User: The target is a bacterial nucleotidyltransferase domain protein.

Target sequence: MNRLEELNQELSRILDVLVNSYHPEKIILFGSLVNGHVHAFSDIDLIVVKESDKNFYERLEEVVLLTMPNVGTDILVYTPDEFEVIKGRLFFEKEVLEKGKVIYSVH

Starting binder sequence: DDEDEERLKRFYEAFAELKRLKREFRRRGDTEENRKKLVEELIEIIRKYDLPIDEDEVRALEGYNIKVILLMVISAAKGAAFYNI

Advisor: Every structure and binding effect here is a computed prediction, not a measurement.

User: The first design changes binder leucine 8 to phenylalanine, serine 75 to glycine and phenylalanine 82 to alanine. The old residues respectively touch target Phe91, Leu60 and the Ile75 backbone, and a hydrophobic pocket around Phe92. Does predicted binding go down?

Advisor: Yes, sharply, so the starting binder remains the template for further edits. No reliable pose emerges. Emptying the pocket may contribute, but the edits cannot be separated.

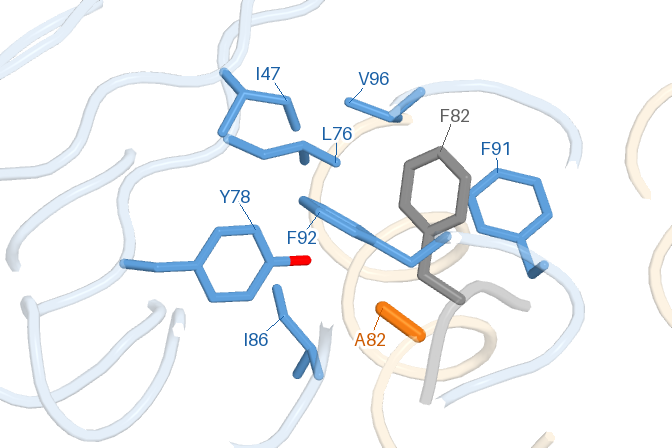
Phenylalanine 82 to alanine near target Leu76, Phe91 and Phe92, with the old side chain gray, the new orange and target residues blue. These views use one predicted model apiece and draw its polar contacts as dashes; the text counts only contacts that most of the models share.

User: Isoleucine 74 to lysine replaces a residue that grazes target Asp74. Is the binder predicted to be weaker?

Advisor: Stronger, in fact, by prediction, and this becomes the template. The lysine forms salt bridges with target Asp43 and Asp74, so complementary charge probably helps.

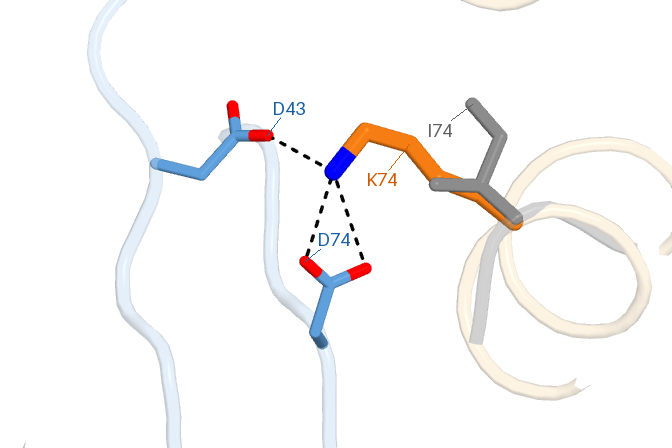
Isoleucine 74 to lysine beside target Asp43 and Asp74.

User: Consider alanine 81 to glutamine, where alanine rests against target Phe91. Does it raise, lower or preserve predicted binding?

Advisor: It lowers predicted binding. Glutamine still meets Phe91, but binder Lys78 loses its salt bridges to target Asp45 and Asp74, perhaps through crowding.

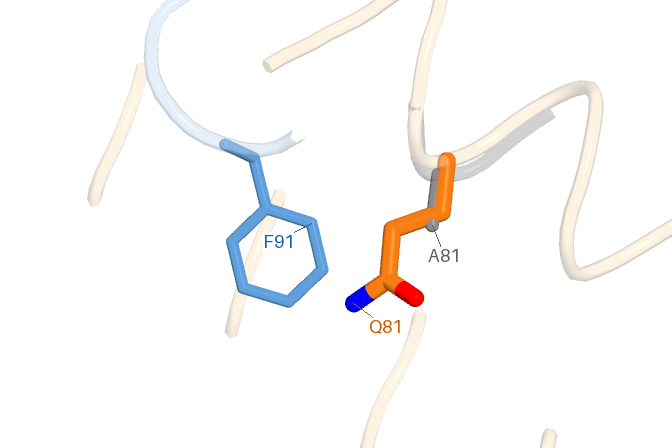
Alanine 81 to glutamine beside target Phe91.

User: Binder Tyr64 lies against target Glu61 and hydrogen-bonds to it. After tyrosine 64 to glycine, does modelled binding fall?

Advisor: Yes, it falls steeply in the model. Glycine holds no lasting contact, and binder Glu57 leaves target Tyr57. The ring probably anchors this loop.

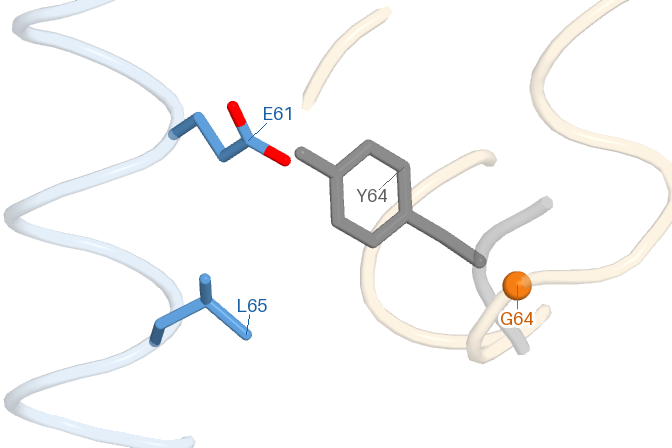
Tyrosine 64 to glycine near target Glu61 and Leu65.

User: Binder Lys67 only brushes target Pro69 and Asn70. Would lysine 67 to serine weaken predicted binding?

Advisor: Yes, a weaker binder is expected. Serine makes no stable contact, though losing so faint a touch hardly explains the result.

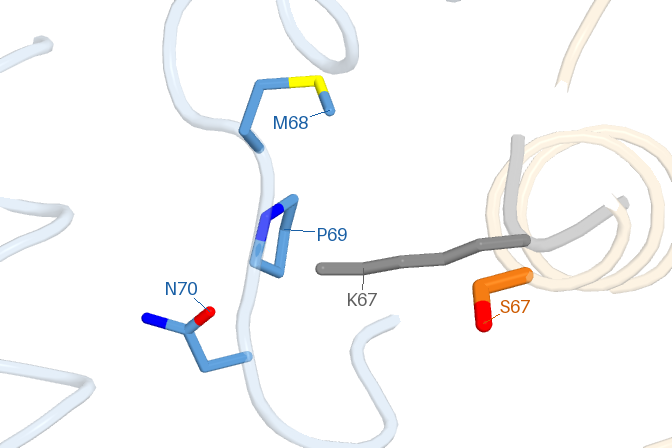
Lysine 67 to serine near target Met68, Pro69 and Asn70.

User: Consider lysine 19 to serine, methionine 72 to tyrosine and lysine 74 to asparagine. The first grazes target Asp43, the second touches Leu60 and Glu61, and the third pairs with Asp43 and Asp74. How does predicted binding respond?

Advisor: Predicted binding drops greatly. Serine loses contact, tyrosine keeps only Leu60, and asparagine just skims Asp74. Lost charge pairing and poorer packing may both contribute.

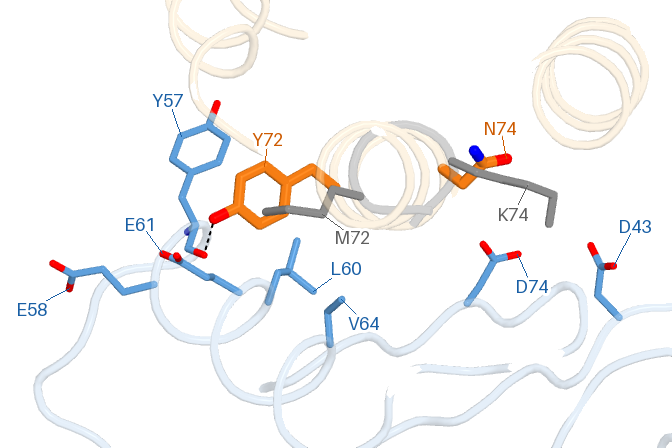
Methionine 72 to tyrosine and lysine 74 to asparagine near target Asp43, Leu60, Glu61 and Asp74.

User: Binder Leu8 and Ala81 touch target Phe91, and binder Val68 touches target Val64. After leucine 8 to isoleucine, valine 68 to tyrosine and alanine 81 to tyrosine, does computed binding go down?

Advisor: Yes, computed binding goes far down. The tyrosines keep those partners, while isoleucine merely brushes target Leu90. Despite new contacts elsewhere, binder Tyr64 and Phe82 lose some packing, suggesting that the added rings displace the binder.

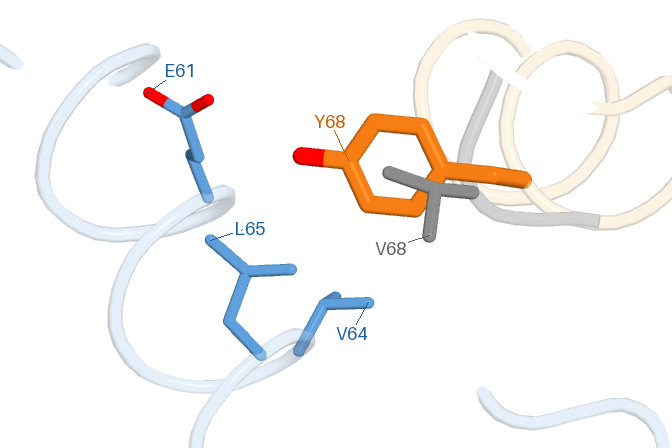
Valine 68 to tyrosine near target Glu61, Val64 and Leu65.

User: Binder Glu57 leans on target Tyr57. Is glutamate 57 to lysine expected to give a weaker binder?

Advisor: Yes, it is predicted to be weaker. Lysine still meets Tyr57 and the binder's first helix gains contacts, but binder Tyr64, Val68 and Ser75 lose some. The interface may shift unfavorably.

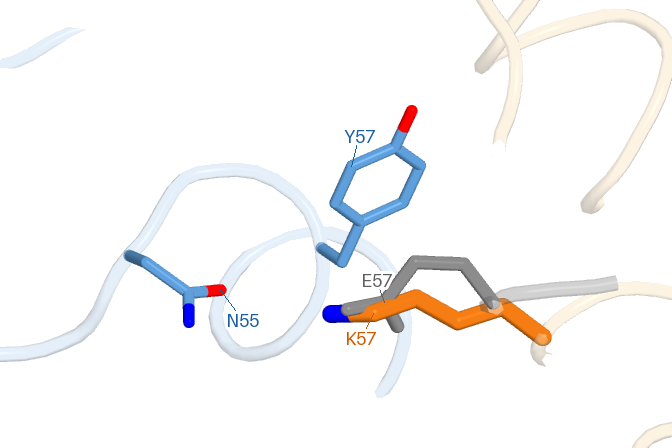
Glutamate 57 to lysine near target Asn55 and Tyr57.

User: Take leucine 71 to lysine, phenylalanine 82 to alanine and asparagine 84 to methionine. Leucine touches target Val64, Pro69 and Thr73, phenylalanine fills the pocket, and asparagine grazes target Arg89. Does predicted binding rise, fall or hold?

Advisor: It is predicted to fall heavily, with no trustworthy pose. Both designs with Ala82 behave this way, which implicates the emptied pocket without isolating it.

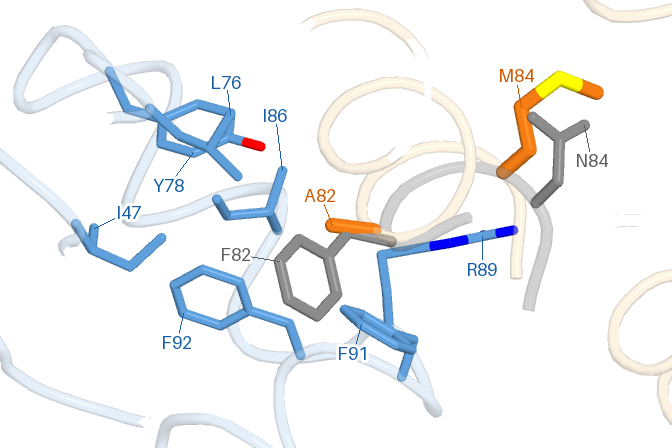
Phenylalanine 82 to alanine and asparagine 84 to methionine near target Ile86, Arg89 and Phe92.

User: Next come leucine 8 to lysine, methionine 72 to leucine and serine 75 to alanine. The first touches target Phe91, the second Leu60 and Glu61, the third Leu60 and the Ile75 backbone. Does modelled binding decline?

Advisor: Yes, modelled binding declines. Lysine retains Phe91, leucine trades Leu60 for Val64, and alanine cannot make serine's hydrogen bond. Lost packing at binder Val68, Leu71 and Ala81 may outweigh gains elsewhere.

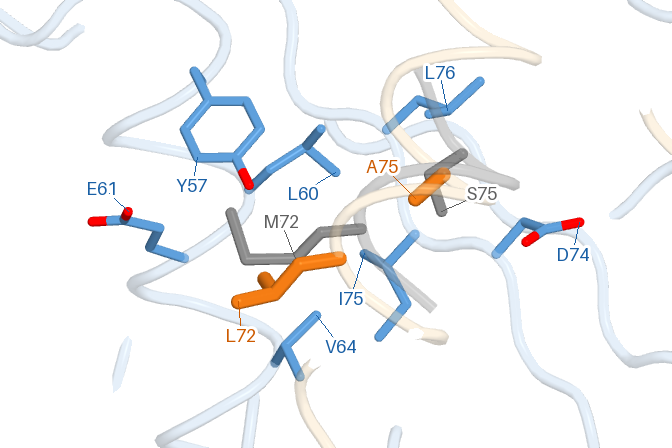
Methionine 72 to leucine and serine 75 to alanine near target Leu60, Val64 and Ile75.

User: Binder Tyr83 touches target Tyr78 and Ile86, and its backbone hydrogen-bonds to target Arg89. Does tyrosine 83 to alanine weaken predicted binding?

Advisor: No, it strengthens predicted binding, and this becomes the template. The backbone bond survives, so the ring seems dispensable, although the contacts do not explain the gain.

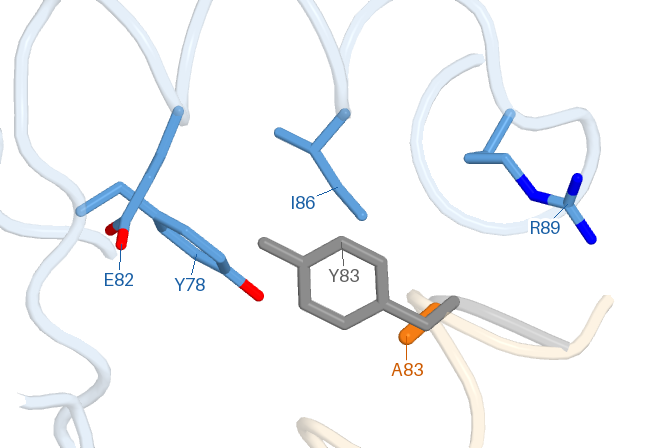
Tyrosine 83 to alanine near target Tyr78, Ile86 and Arg89.

User: Consider aspartate 4 to tyrosine, leucine 71 to arginine and methionine 72 to isoleucine. Aspartate has no stable partner, leucine touches target Val64, Pro69 and Thr73, and methionine touches target Leu60 and Glu61. Which way does predicted binding move?

Advisor: Predicted binding rises, and all three edits enter the template. Tyrosine covers target Leu90 and Phe91, arginine hydrogen-bonds to the target backbone at Pro69 and Val71, and isoleucine adds target Val64. Binder Ile53 and Asp54 also engage target Tyr57. Any of these could contribute.

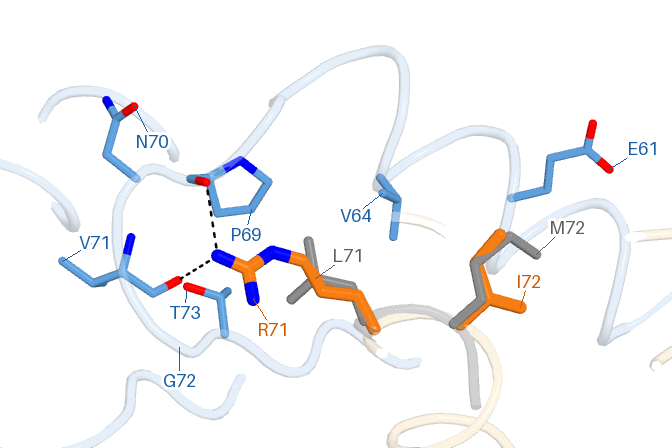
Leucine 71 to arginine and methionine 72 to isoleucine near target Val64, Pro69 and Val71.

User: Binder Arg28 sits in a loop without lasting target contact. After arginine 28 to leucine, does computed binding drop?

Advisor: No, computed binding stays about level, and the template is unchanged. Leucine finds no partner either, probably being too distant.

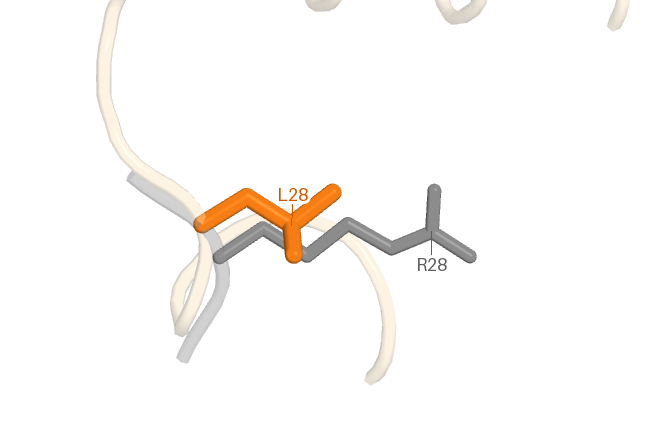
Arginine 28 to leucine, with no target residue near enough to draw.

User: Binder Lys78 touches target Phe30 and forms salt bridges with target Asp45 and Asp74. Is lysine 78 to tryptophan predicted to weaken the binder?

Advisor: No, it is roughly equivalent in prediction, so the template stands. Tryptophan lies against target Phe30, Asp74, Leu76 and Phe91 and hydrogen-bonds to Asp74, plausibly offsetting the lost bridges.

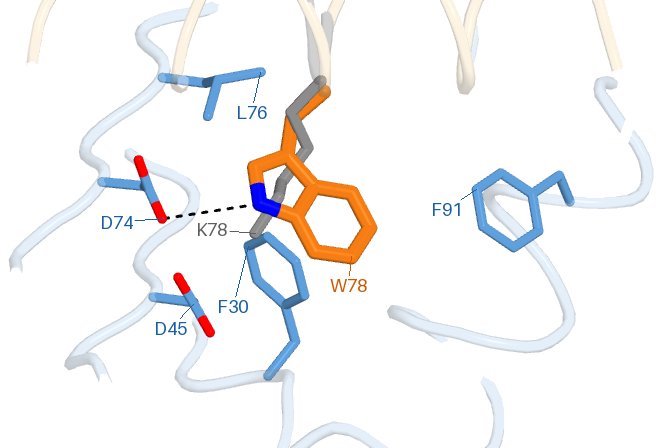
Lysine 78 to tryptophan among target Phe30, Asp74, Leu76 and Phe91.

User: Consider glutamate 57 to alanine, where glutamate touches target Tyr57. Does it raise, lower or preserve predicted binding?

Advisor: It roughly preserves predicted binding and is not kept. Alanine still reaches Tyr57, suggesting that the earlier setback came from adding lysine rather than removing the acid.

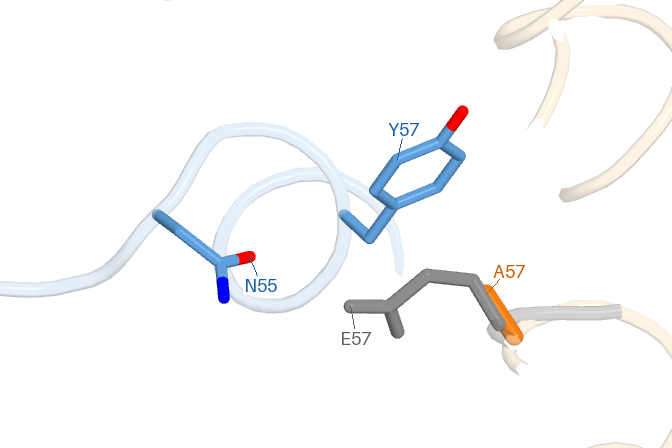
Glutamate 57 to alanine near target Asn55 and Tyr57.

User: Now arginine 20 to lysine, lysine 74 to leucine and serine 75 to glutamine. The first has no stable partner, the second pairs with target Asp43 and Asp74, and the third touches target Leu60 and hydrogen-bonds to Asp74. Does modelled binding go down?

Advisor: No, it stays about level in the model, leaving the template unchanged. Binder Lys20 stays unengaged and Leu74 loses the bridges. Glutamine bonds to the target backbone at Leu60 and Ile75, and binder Lys19 pairs with target Asp43, possibly compensating.

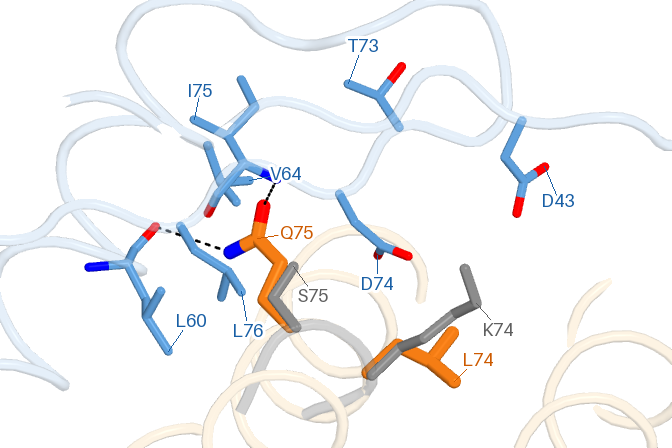
Serine 75 to glutamine and lysine 74 to leucine near target Asp43, Leu60, Asp74 and Ile75.

User: Take aspartate 54 to threonine, arginine 71 to isoleucine and phenylalanine 82 to tryptophan. Aspartate engages target Tyr57, arginine bonds to the target backbone at Pro69 and Val71, and phenylalanine fills the pocket. Is a weaker binder expected?

Advisor: Yes, predicted binding weakens, so the template stands. Threonine leaves Tyr57, and isoleucine touches target Val64, Pro69 and Thr73 without arginine's hydrogen bonds. Tryptophan adds target Ile47 and Tyr78, but the lost bonds may outweigh that packing.

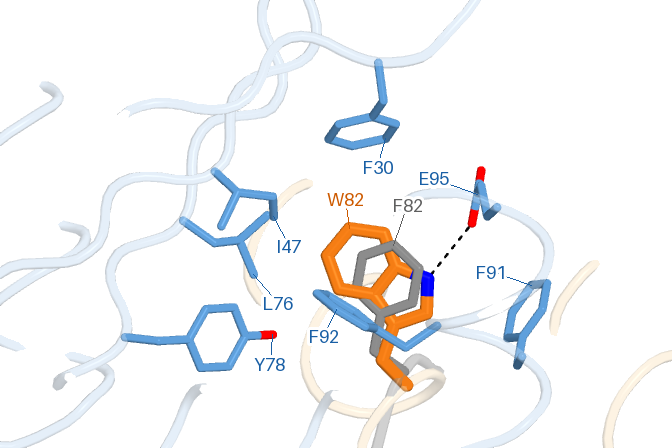
Phenylalanine 82 to tryptophan among target Phe30, Ile47, Leu76, Tyr78 and Phe92.

User: Consider serine 75 to glutamine alone, where serine touches target Leu60 and hydrogen-bonds to target Asp74. Does it raise, lower or preserve predicted binding?

Advisor: It roughly preserves predicted binding, and serine stays. Glutamine again bonds to the target backbone at Leu60 and Ile75, but binder Ile72 loses target Leu60, perhaps cancelling the gain.

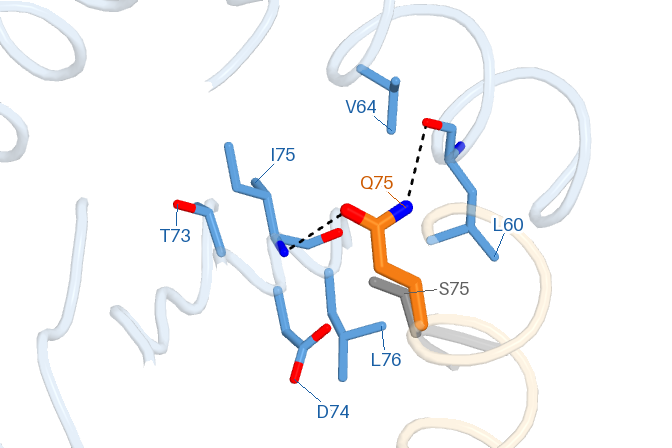
Serine 75 to glutamine near target Leu60, Asp74 and Ile75.

User: Which design is best overall?

Advisor: The current template, which is predicted to bind far better than the start. It carries aspartate 4 to tyrosine, leucine 71 to arginine, methionine 72 to isoleucine, isoleucine 74 to lysine and tyrosine 83 to alanine.

Final binder sequence: DDEYEERLKRFYEAFAELKRLKREFRRRGDTEENRKKLVEELIEIIRKYDLPIDEDEVRALEGYNIKVILRIVKSAAKGAAFANI

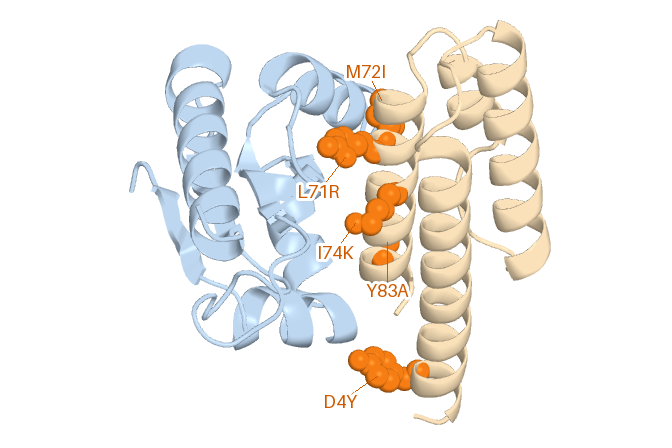
The whole final complex, with the target pale blue, the binder pale orange and side chains that differ from the start as orange spheres.

User: What does this target want from a binder?

Advisor: The predictions favor an interface carried by the binder's fourth helix, with Phe82 filling the pocket of target Phe30, Leu76, Ile86, Phe91, Phe92 and Val96. Binder Lys74 and Lys78 complement target Asp43, Asp45 and Asp74, though tryptophan serves about as well at 78. Binder positions 81 and 83 favor alanine, 75 accepts the hydrogen-bonding serine or glutamine, and loop residue Tyr64 appears to be an anchor against target Glu61. Binder Tyr4, Arg71 and Ile72 help as a group, adding hydrophobic packing and bonds to the target backbone.

The predictions disfavor lysine at binder position 57, glycine at 64, serine at 67 and glutamine at 81. Alanine at 82 and tyrosine at 68, 72 or 81 also look best avoided, though they appear only alongside other edits.